# A minibinder against an Aquiflexum UPF0158 family protein

The target was a UPF0158 family protein from Aquiflexum, possibly just one domain of it.

Target sequence: MANQLSKKQVFDISQELQCGMKVFVNIDTLEYKSVLDMDDMDDFGFWDEVLEEIENNWKRFFTIEKMSSREGFQIMENFVDELEDGYFRDNLIKILNRKSPFANFKAEVESSEFREQWFAFRDAAYVEYVQEELEMNDVAFEK

Its site ran from a greasy patch around Leu36, Phe44, Phe46 and Trp47, past Cys19 and Met21, to a charged helical surface bearing Lys106, Glu110, Arg122 and Asp123. The 81-residue binder covered it with two helices and their connecting loop.

Starting binder: MIEEIEETLVEIIEIKVHFLLMLTRIFLRVLDNGGSSGGYIPSDRDEEIFERLKRKLYEQKPKKIKKQRKKLKKLIEEEEK

This is the structural model for those sequences.
């Protein structure tokens, strides 16, 4: 079906967001292009051609932006909520309530036996985010 | 002289690529670290993410060089007109 994004395409878009890109999706062709999401940084015009194409046809594209810090924090909270009661879960709760929660959460989880579970959980959360953005823009995708 | 200008333009682009790679590594730390650059230690997963971004930048480098060469050639033609 040429009018629907595959599971792989949805996952690939989600991975673009994870690496700091924003994604522009053409609603007619379902082709997508990404540019570095340069809030405060100059990209030295490396993506100008892509941005010109988007600007020249802006009504046919919508933008999927990276998740906010609040959204990223929510993913960590949701992961902790699914863990079994115990010392590890209690420690992560404490970490999320202290300063530098992202760095300390990362250090604790990624050195633990739950490392791969966390990566899978985060990947799934990014995929779900992309799916929600596609639904809001009436773009079909394979579930 | 024109060849020297072209070589200088390519060198400037190479410097910008290097600088941007440094900035994006910092940016990815800040993004993953909730807006703070301190205390972050990259994992092998983080390095995979950075390598993906690096490849995307390297895909843009030859396009940027080609575009700059076209701009230089156009400026030279306008001066000779």
């Amino acid at each position: 079906m040429a009018n629907q994004l595959s599971k792989k395409q949805v996952f690939d878009i989600s991975q673009e967001l994870q690496c700091g890109m924003k994604v522009f999706v053409n609603i007619d062709t379902l082709e997508y292009k990404s540019v570095l999401d340069m809030d405060d940084m100059d990209d030295f015009g490396f993506w100008d051609e892509v941005l010109e194409e988007i600007e020249n046809n802006w009504k046919r594209f919508f933008t999927i932006e990276k998740m906010s810090s609040r959204e990223g924090f929510q993913i960590m909270e949701n992961f902790v909520d699914e863990l079994e009661d115990g010392y590890f879960r209690d420690n992560l709760i404490k970490i999320l309530n202290r300063k530098s929660p992202f760095a300390n959460f990362k250090a604790e989880v990624e050195s633990s036996e739950f490392r791969e579970q966390w990566f899978a959980f985060r990947d799934a959360a990014y995929v779900e985010y992309v799916q929600e953005e596609l639904e809001m823009n009436d773009v079909a995708f394979e579930k | 002289m024109i060849e020297e200008i072209e070589e200088t333009l390519v060198e400037i682009i190479e410097i910008k690529v290097h600088f941007l790679l440094m900035l994006t590594r910092i940016f990815l730390r800040v993004l993953d670290n909730g807006g703070s650059s301190g205390g972050y230690i990259p994992s092998d997963r983080d390095e995979e993410i950075f390598e993906r971004l690096k490849r995307k930048l390297y895909e843009q480098k030859p396009k940027k060089i080609k575009k700059q060469r076209k701009k230089l050639k156009k400026l030279i033609e306008e001066e000779e007109k």

All structures and outcomes here came from prediction, not experiment. Each step made replacements in the current lead, the best binder up to that point.

## The helices and their connecting loop

The first step was p.Ile13Trp + p.Gly34Asp + p.Leu53Met. Ile13 had rested on target Phe46 and Leu53 on target Leu36, while Gly34 grazed target Ser69 and Phe102. The combination was expected to weaken the complex. No reliable pose emerged; tryptophan may have crowded the aromatic patch, but no single replacement could be blamed.

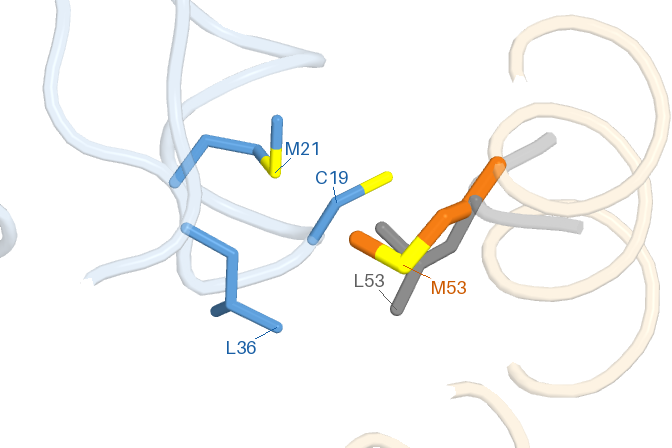
The p.Leu53Met replacement near target Cys19, Met21 and Leu36, with the old side chain gray, the new orange and target residues blue. The close-ups each come from a single predicted structure, whose polar contacts are dashed; the text follows the consensus of the predictions, so the two can differ.

Next came p.Asn33Trp + p.Arg45Phe + p.Lys56Ser. Asn33 had hydrogen-bonded to the target's Ala103 backbone, and Arg45 and Lys56 had formed salt bridges with target Asp123 and Glu16. These changes were predicted to weaken binding. The placement became uncertain, plausibly because several polar anchors went at once.

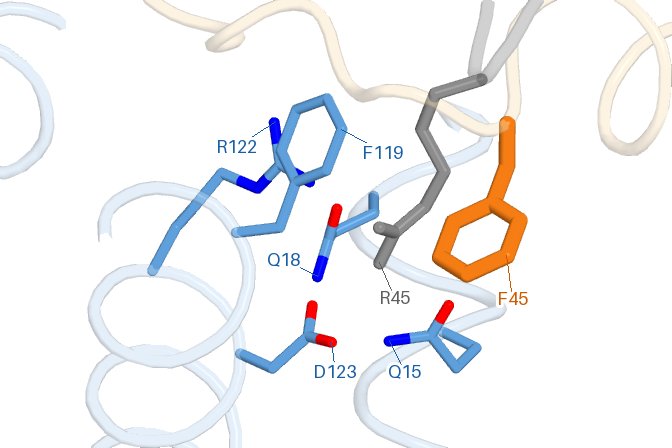
The p.Arg45Phe replacement near target Phe119, Arg122 and Asp123.

In p.Arg52Met + p.Leu57Arg, the old arginine had touched target Gln15, and the leucine target Phe46 and Trp47. The variant behaved as a compromised binder in the model. It had no trustworthy pose, perhaps because a charge sat poorly in that hydrophobic spot.

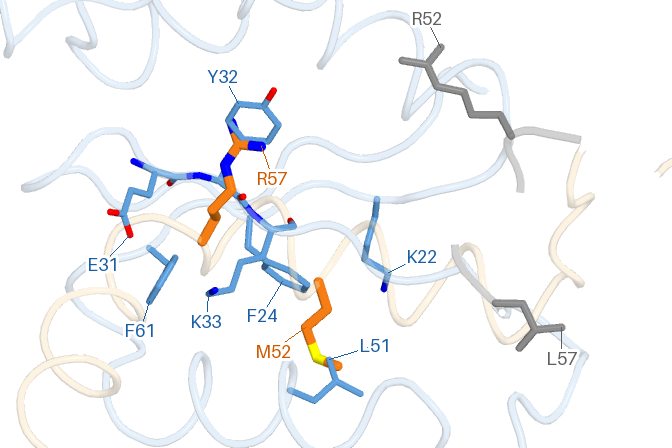
The p.Arg52Met + p.Leu57Arg variant overlaid on the lead's pose, with target Lys22, Phe24 and Tyr32.

The step p.Leu31Phe + p.Asp32Gln + p.Lys56Ile altered a contact with target Lys66 and salt bridges to target Arg122 and Glu16, respectively. The variant was expected to bind less tightly than the current lead. Its position was unresolved, and this second loss of Lys56 hinted that its bridge mattered.

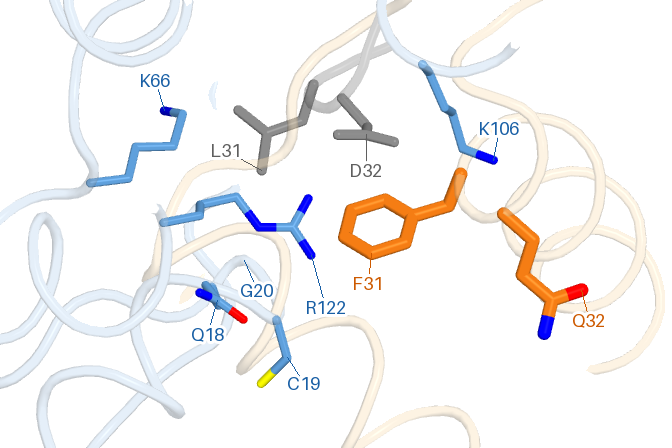
The p.Leu31Phe and p.Asp32Gln replacements overlaid on the lead's pose, near target Lys66 and Arg122.

With p.Gly34Phe + p.Lys61Arg + p.Lys63Glu, the changes were peripheral: Gly34 had brushed target Ser69 and Phe102, Lys61 had brushed target Phe46, and Lys63 had no stable partner. The prediction was roughly affinity-neutral, and the lead stayed. Phe34 met target Lys106 and the pose shifted, with binder His18 and Phe19 taking over aromatic contacts from Ile13 and Lys16, apparently an even trade.

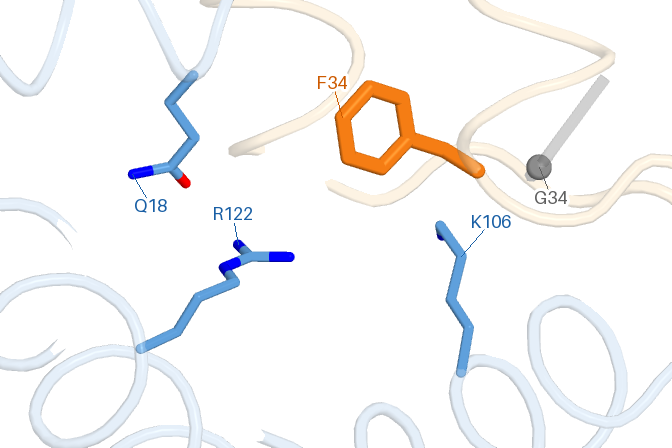
The p.Gly34Phe replacement near target Gln18, Lys106 and Arg122, with the old binder overlaid on the new pose.

Then p.Asn33Met + p.Arg52Tyr + p.Leu57Tyr revisited residues that had touched target Ala103, Gln15 and the Phe46–Trp47 pair, respectively. A weaker complex was expected. No dependable pose remained; methionine could not reproduce asparagine's hydrogen bond, and tyrosine may have been too large at 57.

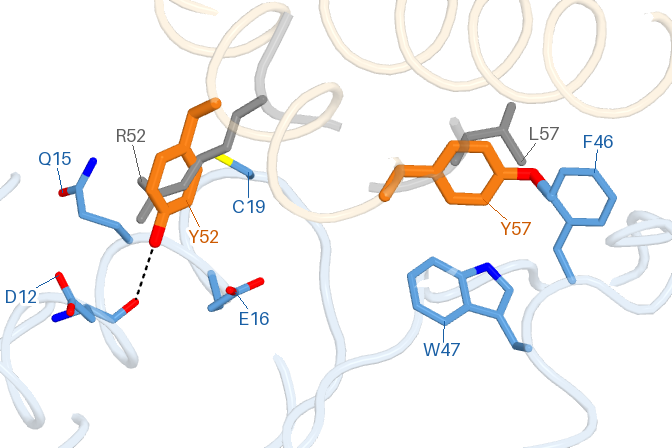
The p.Arg52Tyr and p.Leu57Tyr replacements near target Gln15, Phe46 and Trp47.

## The aromatic patch and the acidic loop

In p.Leu20Asp + p.Leu28Tyr + p.Gln60Glu, Leu20 had lain against target Asp43, Phe44 and Phe46, Leu28 against target Cys19, and Gln60 against target Phe46 and Trp47. Binding was predicted to weaken. The binder found no convincing placement, probably because new carboxylates suited neither the rings nor the acidic residues around them.

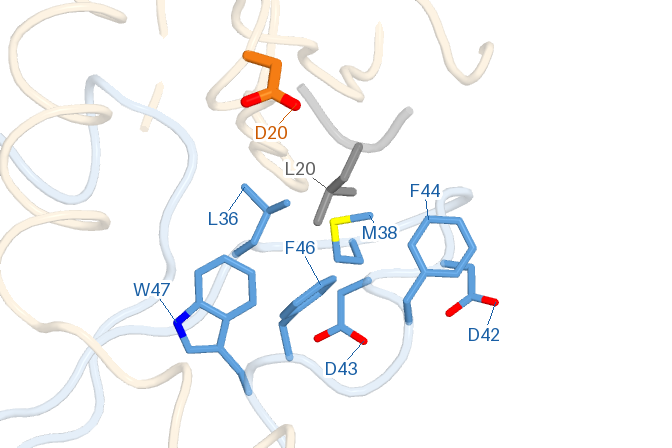
The p.Leu20Asp replacement overlaid on the lead's pose, near target Asp43, Phe44 and Phe46.

The pair p.Phe19Tyr + p.Leu23Phe changed residues touching target Phe44 and Met41, respectively. In the model, the variant behaved much like the current lead and was not kept. Phe23 still met Met41, but Tyr19 had no steady partner, and binder Asp44 lost its bridge to target Arg115. Extra bulk seemed to buy nothing.

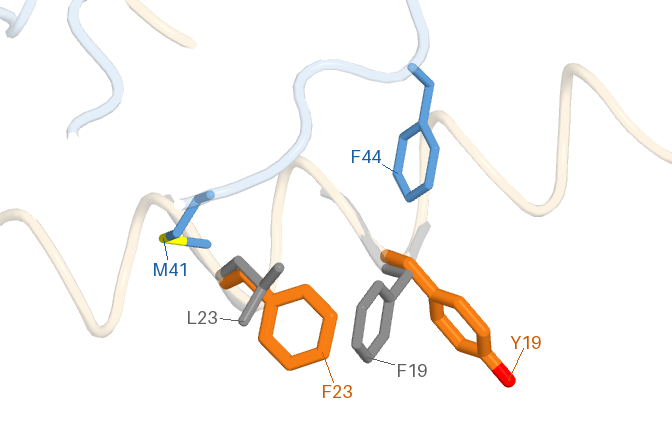
The p.Phe19Tyr and p.Leu23Phe replacements beside target Met41 and Phe44.

Next was p.Phe27Lys + p.Arg52Leu + p.Leu57Ile. Phe27 had only skimmed target Asp37 and Lys66, Arg52 had touched target Gln15, and Leu57 the target's Phe46 and Trp47. The variant was expected to bind more tightly and became the current lead.

Binder Lys27 bridged to target Asp39, hydrogen-bonded to the target's Asp37 backbone and lay along its Met38, despite sitting near target Lys66. Ile57 moved to target Leu36, Leu52 made no lasting contact, and binder Leu20 gained target Met38. Matching a lysine to this acidic loop was the likeliest benefit, though it was never isolated.

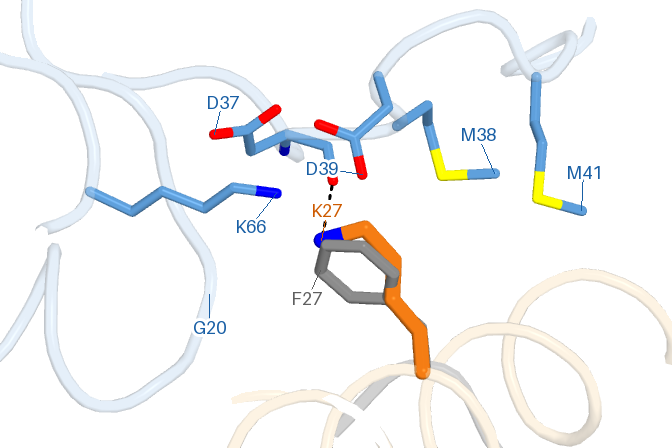
The p.Phe27Lys replacement near target Asp37, Met38, Asp39 and Lys66.

## The second helix and the central contacts

The step p.Leu28Tyr + p.Lys56Arg + p.Gln60Tyr changed Leu28 on target Cys19, Gln60 on target Phe46 and Trp47, and Lys56, which bridged to target Glu16 across the target's Cys19 and Met21. The prediction was strongly affinity-reducing. No credible pose survived although the charge was retained, suggesting crowding by the larger side chains.

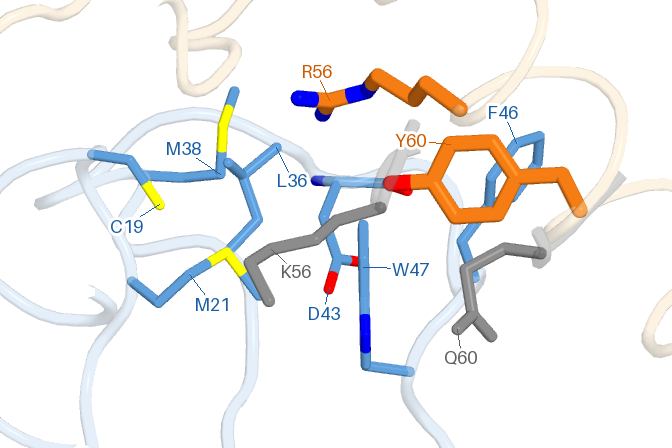
The p.Lys56Arg and p.Gln60Tyr replacements overlaid on the lead's pose, near target Met21, Phe46 and Trp47.

In p.Asp32Glu + p.Gly34Phe + p.Lys64Asn, Asp32 had paired with target Arg122, Gly34 had grazed target Ser69 and Phe102, and Lys64 had reached the target's Phe44 backbone and Phe46. A much weaker complex was expected. The pose was undetermined. Since Phe34 had been tolerated earlier, suspicion fell on the other two.

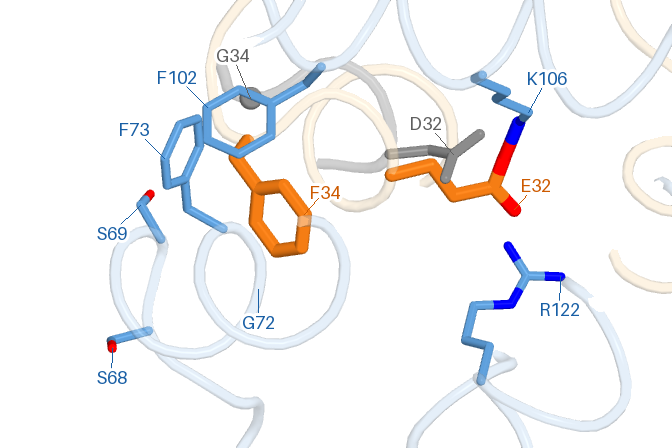
The p.Asp32Glu and p.Gly34Phe replacements near target Ser69, Phe102 and Arg122.

With p.Leu28Phe + p.Lys56Leu + p.Gln60Thr, the contacts involved were again target Cys19, the bridge to target Glu16, and target Phe46 and Trp47. Predicted binding fell sharply, leaving no reliable pose. Every variant lacking Lys56 had fared poorly, suggesting that both its charge and slender shape counted, though other replacements always accompanied it.

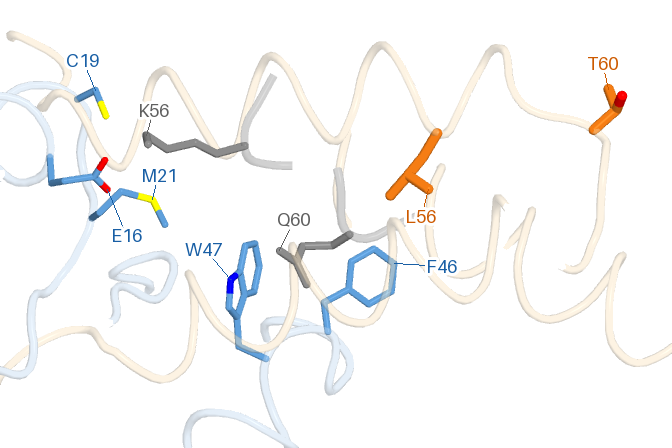
The p.Lys56Leu and p.Gln60Thr replacements overlaid on the lead's pose, near target Glu16, Met21 and Trp47.

Both residues in p.Gln60Tyr + p.Lys64Asn had touched target Phe46, with Gln60 also on target Trp47 and Lys64 bonded to the target's Phe44 backbone. The variant behaved as a severely compromised binder in the model. It could not be placed with confidence; asparagine perhaps lacked lysine's reach, or tyrosine fitted badly against the rings.

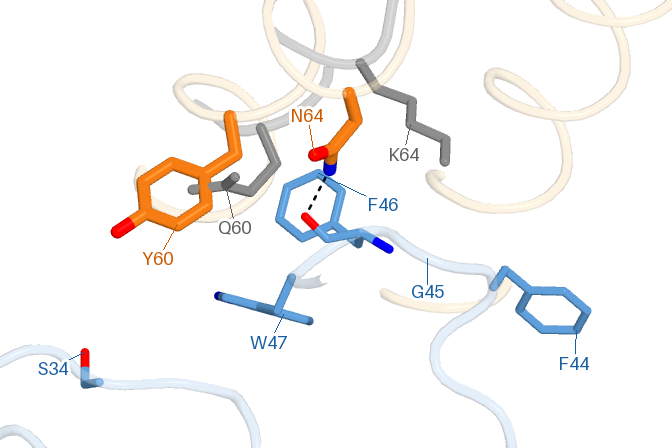
The p.Gln60Tyr and p.Lys64Asn replacements near target Phe44, Phe46 and Trp47.

Then came p.Leu31Phe + p.Leu53Lys + p.Lys67Glu. The leucines had touched target Lys66 and Leu36, respectively, and Lys67 had paired with target Glu49. The variant was expected to bind far less tightly. No pose was secure, plausibly because one charge entered a hydrophobic contact and another turned attraction into repulsion.

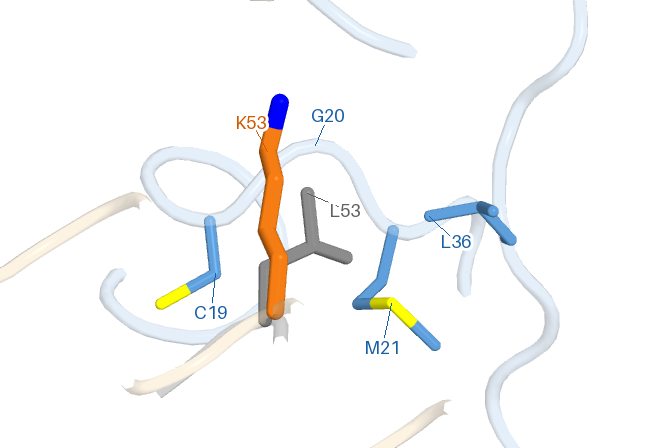
The p.Leu53Lys replacement near target Cys19, Met21 and Leu36.

In p.Leu52Arg + p.Gln60Arg + p.Lys67Arg, Leu52 had lacked a steady partner, Gln60 had rested on target Phe46 and Trp47, and Lys67 had bridged to target Glu49. The prediction was affinity-enhancing, and this became the current lead.

Arg60 kept both ring contacts and added a hydrogen bond to the target's Phe46 backbone. Arg67 paired with target Glu52, while the restored Arg52 merely brushed target Gln15 and Gln18. Arginine's long, flat, cationic side chain probably suited rings bordered by acids, although the credit was shared.

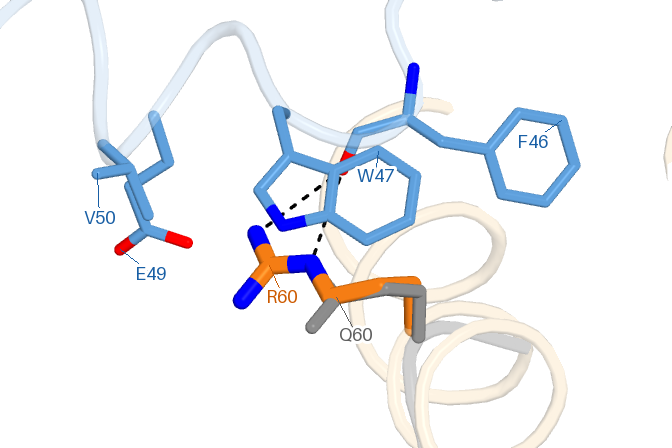
The p.Gln60Arg replacement near target Phe46, Trp47 and Glu49.

## Around target Cys19 and Leu36

The pair p.Gly34Pro + p.Ile49Gln changed the glycine grazing target Ser69 and Phe102 and the isoleucine covering target Gln18 and Cys19. It was expected to weaken the complex. Pro34 settled on Ser69 and Phe102, Gln49 hydrogen-bonded to Gln18, and binder Lys27 regained its bond to the target's Asp37 backbone. However, binder Leu23 left target Met41, and binder Ile41 lost its backbone bond to target Lys106. Uncovering Cys19 or stiffening the loop may have outweighed the gains.

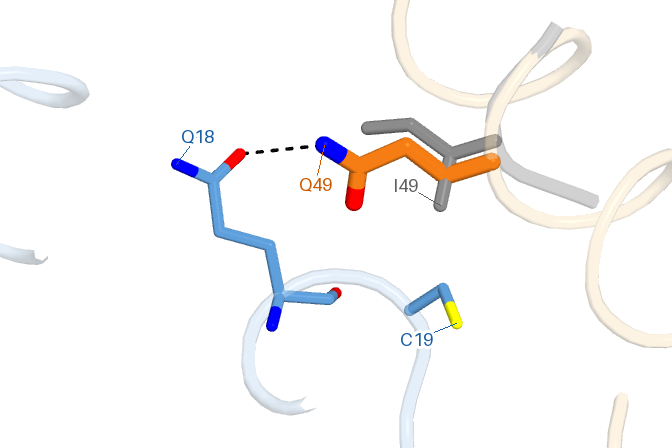
The p.Ile49Gln replacement beside target Gln18 and Cys19.

In p.Val17Leu + p.Thr24Ala, the valine had touched target Phe46 and the threonine target Leu36. Binding was predicted to strengthen, and both were carried forward. Each kept its partner, and binder Lys27 packed against target Asp39. Contacts explained little; both new residues favor helices more than their β-branched predecessors, which may have helped.

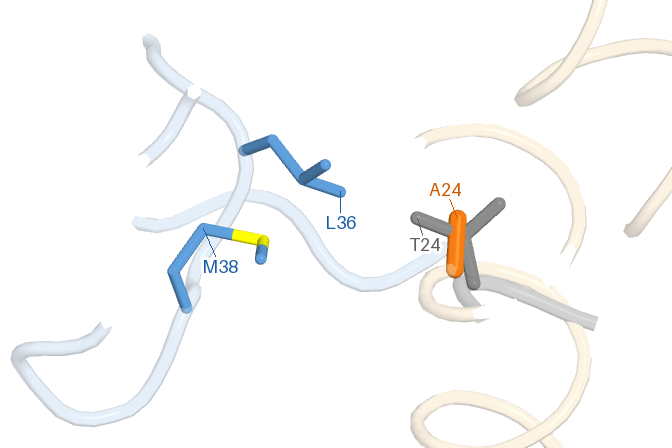
The p.Thr24Ala replacement near target Leu36 and Met38.

For p.Glu7Lys + p.Leu28Phe + p.Asp32Gln, Glu7 had no regular partner, Leu28 had touched target Cys19, and Asp32 had bridged to target Arg122. The variant behaved like the current lead in the model and was not adopted. Lys7 stayed free, Phe28 kept Cys19, and Gln32 bonded to the target's Gln18 backbone. Binder Leu53 gained target Met21, while binder Ala24 and Ile41 lost their hold on target Leu36 and Lys106. This tolerance suggested that Phe28 and Gln32 alone did not explain the earlier losses.

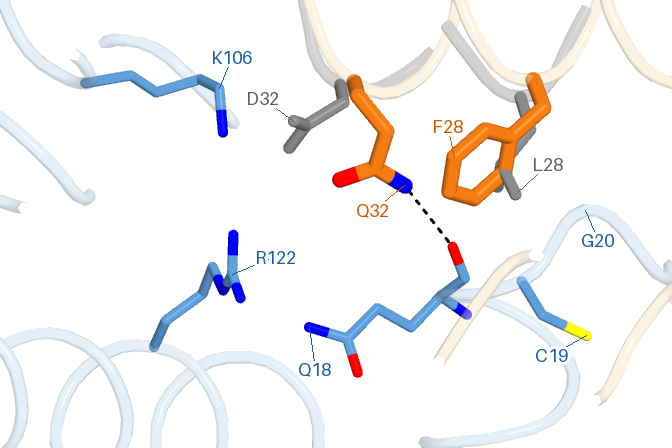
The p.Leu28Phe and p.Asp32Gln replacements near target Gln18, Cys19 and Arg122.

## The whole interface

The best design carried p.Val17Leu + p.Thr24Ala + p.Phe27Lys + p.Leu57Ile + p.Gln60Arg + p.Lys67Arg. It had a confident modelled interface and was predicted to bind far better than the start.

Final binder: MIEEIEETLVEIIEIKLHFLLMLARIKLRVLDNGGSSGGYIPSDRDEEIFERLKRKIYERKPKKIKRQRKKLKKLIEEEEK

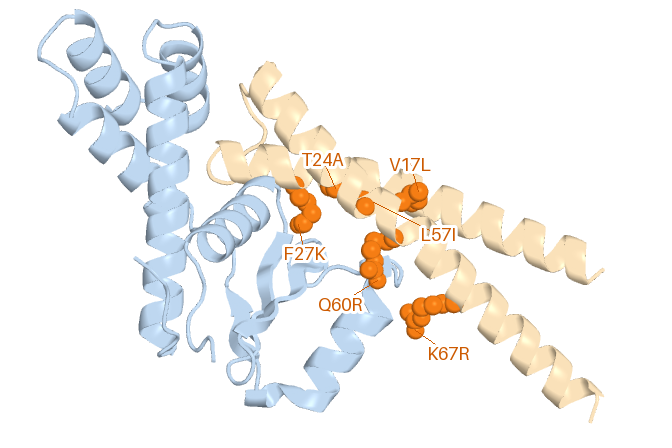
The final complex, with the target pale blue, the binder pale orange and side chains differing from the start as orange spheres.

The predictions favored a hydrophobic center: aliphatic side chains at binder positions 13, 17, 20 and 23 on the target's Phe44, Phe46, Met38 and Met41, Ala24 and Leu53 on target Leu36, and Leu28 and Ile49 over target Cys19. Around it they favored long cations, with binder Lys27, Lys56, Arg60 and Arg67 facing target Asp39, Glu16, Glu49 and Glu52, and binder Lys64 beside target Phe46. Binder Asn33 and residues 40–46 held the target's charged helical surface, largely through polar contacts.

Since replacements always came in groups, the warnings remained inferences. The predictions argued against charges at binder positions 20, 53 and 57, acids at 60 and 67, aromatics at 57 and 60, and giving up Asn33, Lys56 or Lys64.